The target is a DUF3775 domain-containing protein from Alphaproteobacteria.

Target sequence: MAETLQETEGDLSRDEITQEIESMNDEQKDALVALFWIGRGDAEPAEWEATKALARQQHDGLVSRYLLGQPEVGEFLTEGLERMLEFGVD

Starting nanobody, numbered sequentially along its chain: DVQLVESGGGVVQPGGSLRLSCVASGYTSSVNIYGWYRQAPGKEREKVAHIFSNGDTHYADSAKGRFTISRDESKNTVYLQMNSLRPEDTAAYYCRARILWSNDSYWGQGTLVTVSS

The predicted pose of the binder on its target:
Amino acid sequence: MAETLQETEGDLSRDEITQEIESMNDEQKDALVALFWIGRGDAEPAEWEATKALARQQHDGLVSRYLLGQPEVGEFLTEGLERMLEFGVD
Amino acid sequence: DVQLVESGGGVVQPGGSLRLSCVASGYTSSVNIYGWYRQAPGKEREKVAHIFSNGDTHYADSAKGRFTISRDESKNTVYLQMNSLRPEDTAAYYCRARILWSNDSYWGQGTLVTVSS
């Protein structure tokens, strides 16, 4: 069976997304997780630095594995980014 | 699992003060955020304040300047000091513990605060 089905903007492979996330430095990874948590409603945009500090408290796995295992991760990352842009974009 | 037991609720006059306590037990080392929430009759539960494991705090607008959240790590206890209480602060107050990495939430049973003359 051919693996080349119809593509969409969301057709990036899990491996490609994993590599993209894992190529980030620690600060970038912390920021990504913080955006997710802000988008999910666990923290507020004004708490950006504190939320990144919480993200730095690593669990026993990769950030990519954590995020790709979360329900609605794309939607929450988008919401987190929008909230941050509305809060502090100059 | 995390277990939370609230205490300190009661009846006070407007302008009075109360200190709520929330004793946490169980697997507390992974808790990232403790919070106080409240729910008045006929309203949705709302956040009042939260405290991060690193000590940083956040307050809802209705609580700023009157309420203080704090934590005594040695006693695994989270406090809500409530000053200048108003009738609209009347609600059941709930403690919440969040473990962000697992998306877990734990709630206490609540403690009732009534502000009335």

All structures and outcomes here come from computed predictions of the interface, and none has been tested by experiment.

## Mutant 1: W101E

The replacement W101E, in the binder's CDR3, is predicted to destabilize the complex. Tryptophan lies against target V33, W37, A55, H59 and Y66, whereas glutamate reaches only Y66. This largely nonpolar patch probably suits a broad ring better than a small charged group. The starting design remains the current lead.

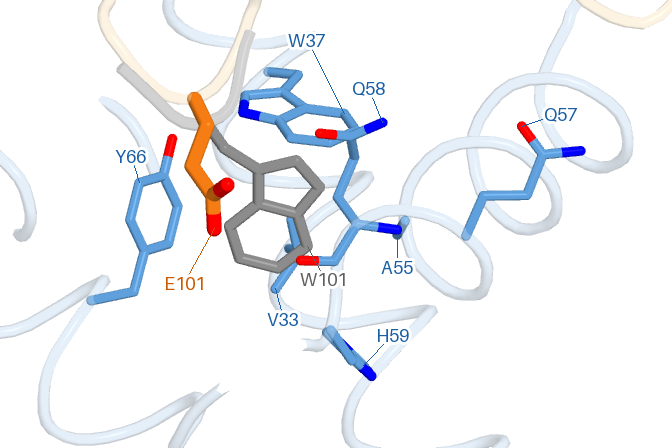
W101E near target V33, W37, H59 and Y66, with the old side chain gray, the new one orange and target residues blue. These views use one predicted model apiece and draw its polar contacts as dashes; some don't hold up in repeat predictions, and the text doesn't count them.

## Mutant 2: H50L

In CDR2, H50L is predicted to destabilize the complex severely. Histidine rests against target E47 and hydrogen-bonds to it. The leucine mutant has no reliable modelled pose, so its contacts cannot be read, but a hydrocarbon side chain cannot supply that bond and may leave the carboxylate poorly solvated.

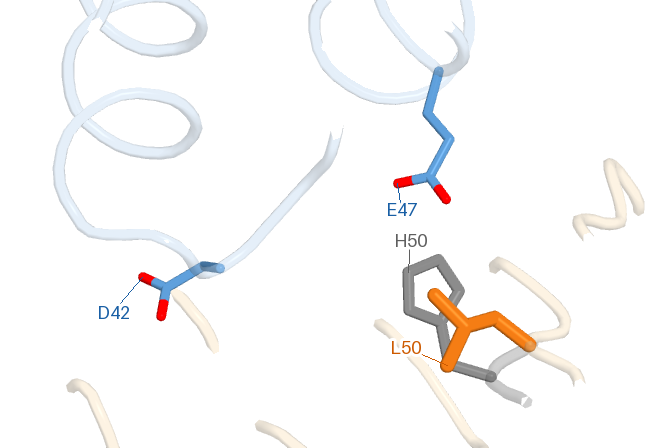
H50L beside target D42 and E47.

## Mutant 3: W101R

The prediction for W101R is a less stable complex. Arginine hydrogen-bonds to the backbone of target Q58 and D60, touches Q58 and Y66, and makes a backbone hydrogen bond to Y66. However, tryptophan's contacts with target V33, W37, A55 and H59 disappear, as does the backbone bond from binder L100 to target Y66. New polar bonds apparently cannot make up for the lost aromatic packing.

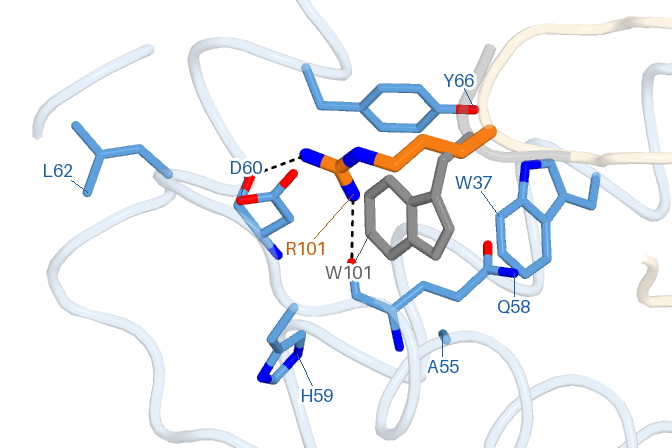
W101R among target W37, Q58, D60 and Y66.

## Mutant 4: L100Y

A large loss of stability is predicted for L100Y, in CDR3. Leucine fits against target W37 and D42, while its backbone hydrogen-bonds to target R40 and Y66. With tyrosine, the binder cannot be placed with confidence. The ring may be too large for the space, disturbing the backbone bonds as well.

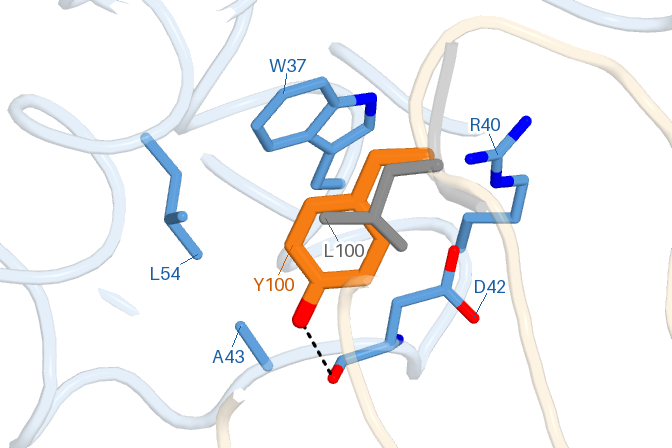
L100Y with target W37, R40, D42 and L54.

## Mutant 5: L100W

L100W is predicted to destabilize the complex greatly. Leucine's snug contact with target W37 and D42 gives way to an uncertain binding arrangement. Both aromatic replacements behave alike, which suggests that extra hydrophobic surface is of little use here if its shape does not fit.

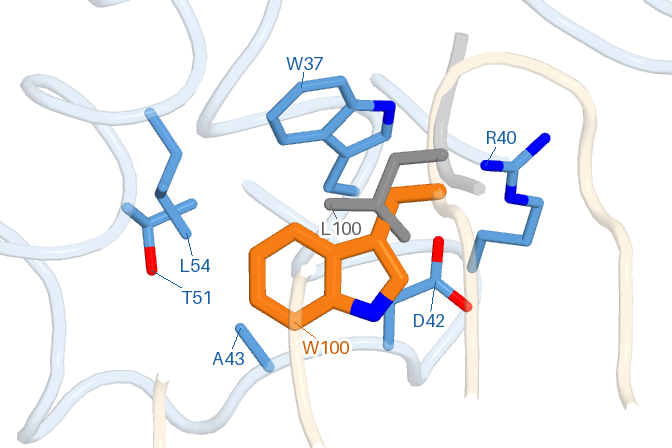
L100W with target W37, D42, T51 and L54.

## Mutant 6: R98N

With R98N, also in CDR3, the complex is predicted to lose stability. Arginine forms a salt bridge with target D42, although it also sits near the positive charge of target R40. The shorter, neutral asparagine avoids that repulsion but only grazes D42. The salt bridge seems to be worth more than the repulsion costs.

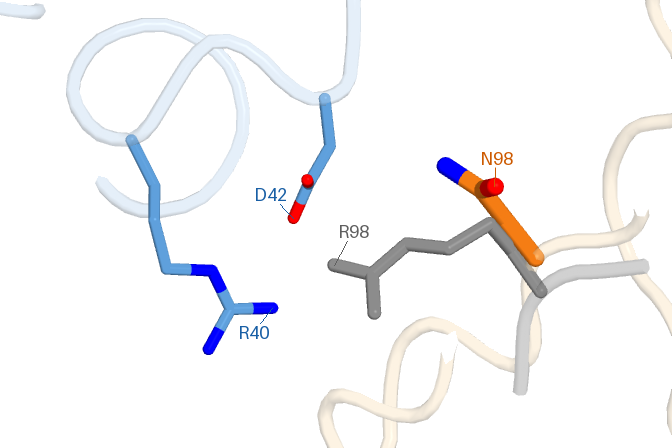
R98N beside target R40 and D42.

## Mutant 7: F52Y

The CDR2 replacement F52Y is predicted to be strongly destabilizing. Phenylalanine lies against target E47, A50 and L54, and adding one hydroxyl leaves the model without a dependable pose. The rigid ring may hold that group where there is no room for it, though there are no new contacts to confirm this.

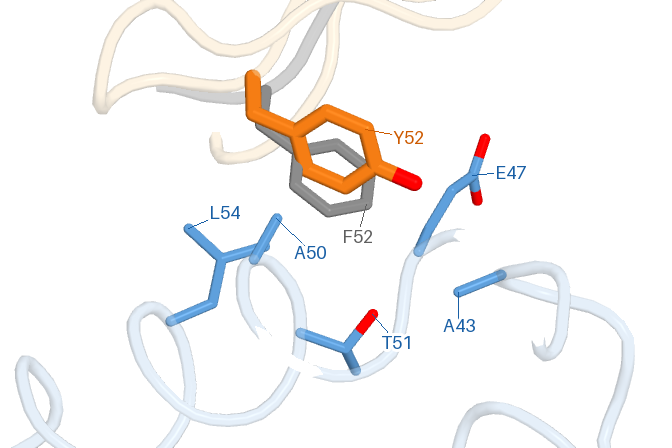
F52Y near target E47, A50, T51 and L54.

## Mutant 8: R98L

R98L is predicted to destabilize the complex. Leucine still touches target D42, but it cannot reproduce arginine's salt bridge. Together with the asparagine mutant, this suggests that D42 needs a complementary charge more than simple contact.

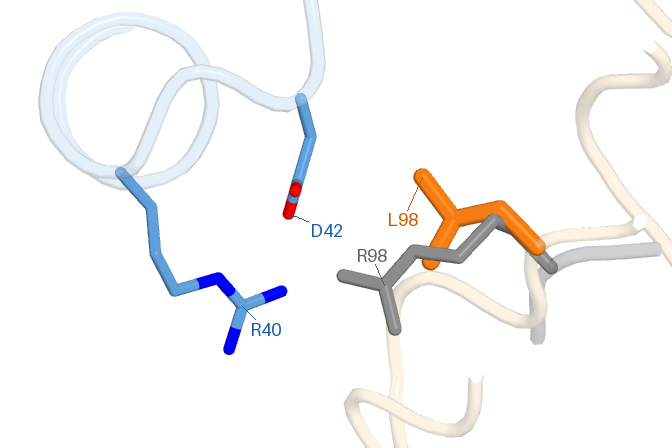
R98L beside target R40 and D42.

## Mutant 9: H50A

Lower stability is the predicted result of H50A. Alanine loses histidine's hydrogen bond to target E47 and scarcely reaches that residue. The backbone bond between binder L100 and target Y66 also disappears, so the histidine may help to seat the binder as a whole.

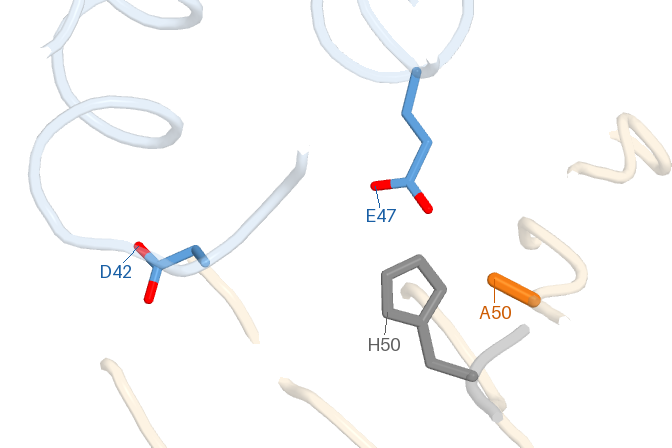
H50A beside target D42 and E47.

## Mutant 10: R98F

For R98F, the predicted destabilization is large. Arginine's salt bridge to target D42 is no longer possible, and no convincing pose emerges. Phenylalanine fares worse than asparagine or leucine, perhaps because it adds rigid bulk near two charged target residues, R40 and D42.

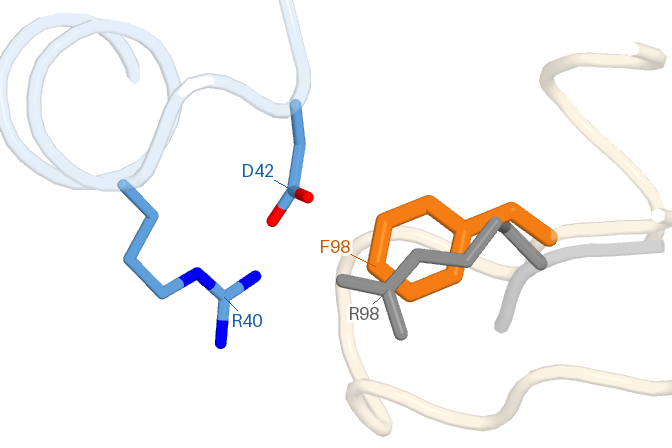
R98F beside target R40 and D42.

## Mutant 11: F52E

The complex is predicted to be less stable with F52E. Glutamate keeps phenylalanine's contacts with target E47 and L54 but loses the one with A50. It also brings a negative charge close to that of E47, and this repulsion is a likely cause of the loss.

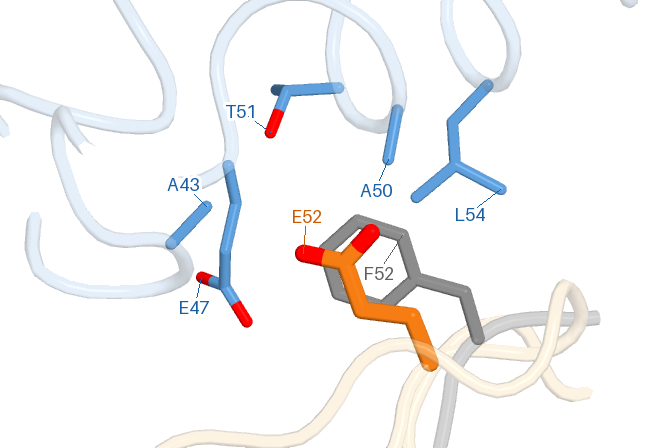
F52E near target E47, A50, T51 and L54.

## Mutant 12: H50D

H50D is predicted to destabilize the complex. Aspartate swaps histidine's hydrogen bond for a like charge next to target E47. Other contacts shift: binder N32 meets target L54, binder K47 forms a salt bridge with target E47, and binder R98 bonds to the backbone of target D42 while leaving the vicinity of target R40. Binder H58 loses contact with target E44. The gains appear insufficient to offset an acid facing an acid, and the starting design is still the current lead.

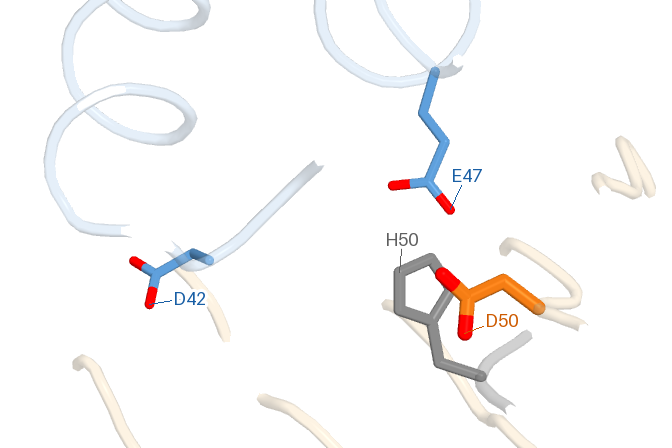
H50D beside target D42 and E47.

## Mutant 13: F52Q

F52Q is predicted to stabilize the complex. Glutamine gives up phenylalanine's contacts with target A50 and L54, stays against E47, and hydrogen-bonds to both E47 and T51. It resembles glutamate in shape, but its neutral amide can donate hydrogen bonds without repelling E47. Its flexibility probably also lets it reach partners in a way that tyrosine cannot. This mutant becomes the current lead.

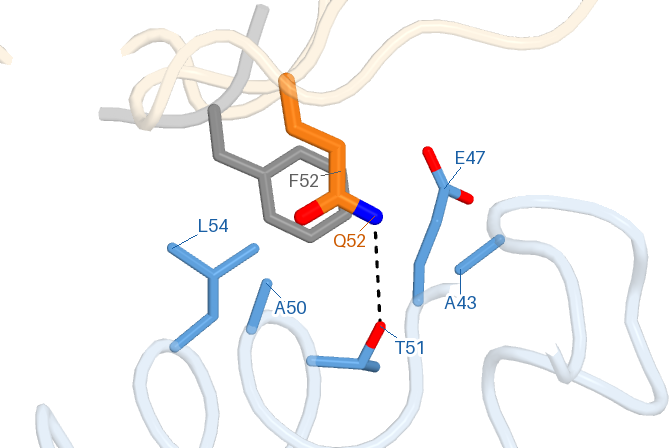
F52Q near target E47, A50, T51 and L54.

## Mutant 14: D56L

Adding D56L in CDR2 is predicted to leave stability essentially unchanged. Aspartate touches target A50, whereas leucine touches target E47. Meanwhile, binder L100 gains contact with target L54, and binder N103 no longer rests on target R40. These exchanges seem to balance, and the current lead keeps D56.

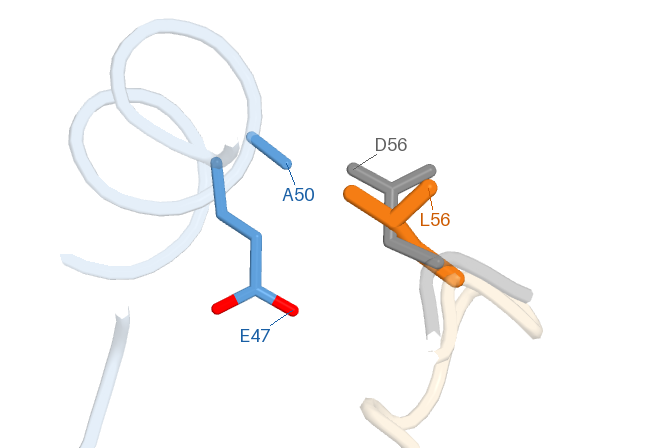
D56L beside target E47 and A50.

## Mutant 15: L100Q

A sharp fall in stability is predicted when the current lead receives L100Q. Leucine's packing against target W37 and D42 gives way to a pose too uncertain to interpret. Glutamine is much slimmer than the aromatic replacements, so bulk is unlikely to be the only constraint. The site probably needs a side chain that is both compact and nonpolar.

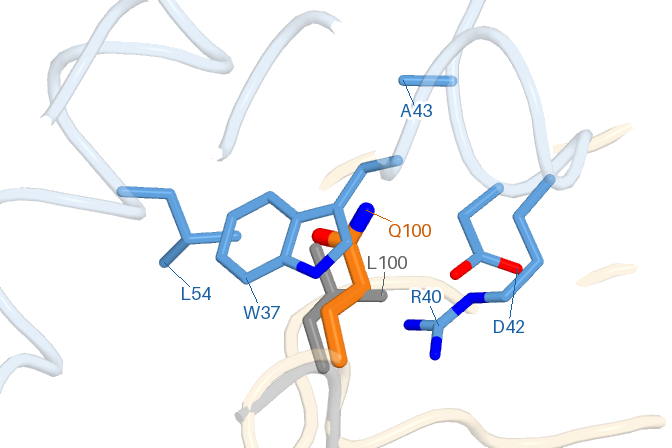
L100Q with target W37, R40, D42 and L54.

## Mutant 16: N103W

In CDR3, N103W is predicted to destabilize the complex markedly. In the current lead, asparagine touches target R40 and hydrogen-bonds to it. Tryptophan keeps the contact and reaches target P71, but loses the bond. Elsewhere, binder K47 gains a salt bridge with target E44, binder R98 presses against target D42, and binder L100 gains a backbone bond to target W37. The lost bond may matter, but the contacts do not explain so large a drop.

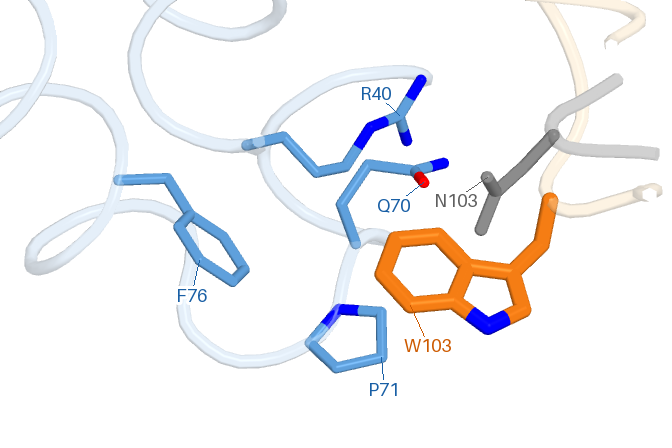
N103W near target R40, Q70, P71 and F76.

## Mutant 17: L100P

The replacement L100P is predicted to stabilize the complex. Proline preserves leucine's packing on target W37 and D42 and the backbone bonds to R40 and Y66, and it adds contact with L54. It is compact and nonpolar, unlike tyrosine, tryptophan or glutamine, and its ring may also hold CDR3 in a shape suited to the site. The current lead now carries F52Q and L100P.

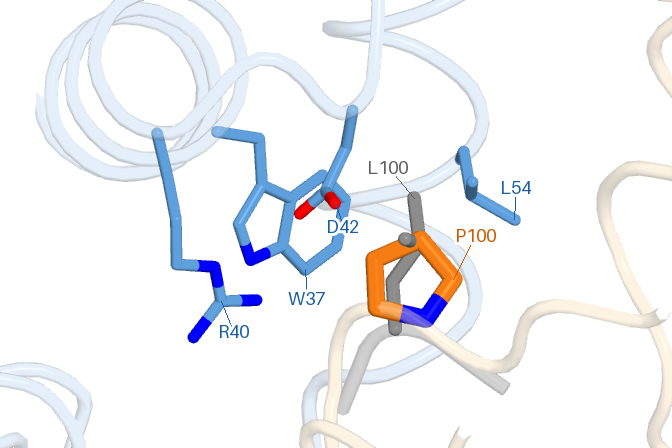
L100P with target W37, R40, D42 and L54.

## Mutant 18: T57I

Predicted stability stays about the same with T57I, in CDR2. Threonine and isoleucine both only brush target E47. The neighboring binder D56 comes into contact with E47, bringing like charges together, with no apparent net effect. Position 57 seems peripheral, and the current lead keeps its threonine.

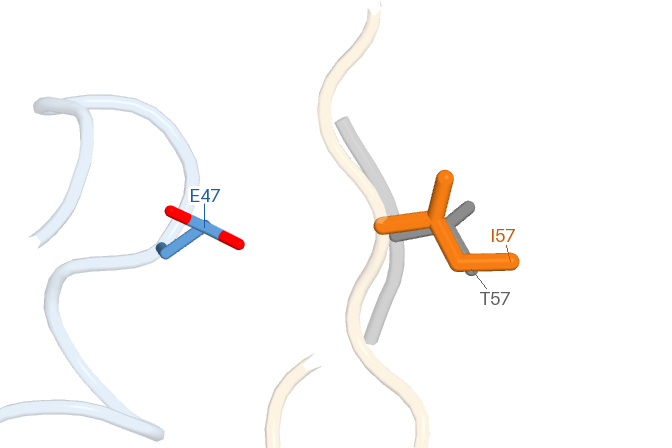
T57I beside target E47.

## What the predictions favor

The best design combines F52Q and L100P. It is predicted to form a much more stable complex than the starting nanobody, although confidence in its modelled interface is only moderate.

Final sequence: DVQLVESGGGVVQPGGSLRLSCVASGYTSSVNIYGWYRQAPGKEREKVAHIQSNGDTHYADSAKGRFTISRDESKNTVYLQMNSLRPEDTAAYYCRARIPWSNDSYWGQGTLVTVSS

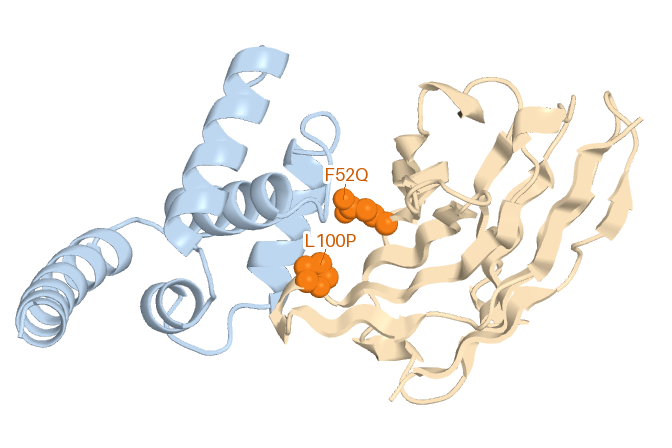
The final complex, with the target pale blue, the binder pale orange, and the changed side chains at binder positions 52 and 100 as orange spheres.

Around target E47, the predictions favor hydrogen-bond donors in CDR2: histidine at binder position 50, and glutamine at 52, which also reaches target T51. They disfavor an acid at either position, leucine or alanine at 50, and tyrosine at 52. Binder positions 56 and 57 tolerate the hydrophobic replacements tried, without benefit.

Against the helical surface containing target W37, L54 and Y66, they favor a compact nonpolar residue at binder position 100, with proline ahead of leucine and the backbone bonds to target R40 and Y66 intact. Beside it, position 101 does best with tryptophan's broad ring. Aromatic residues or glutamine at 100, and charged residues at 101, are predicted to weaken the complex.

Finally, the predictions favor arginine at binder position 98 for its salt bridge to target D42, and the small, polar asparagine at 103 for target R40. Large aromatic side chains are best avoided at both.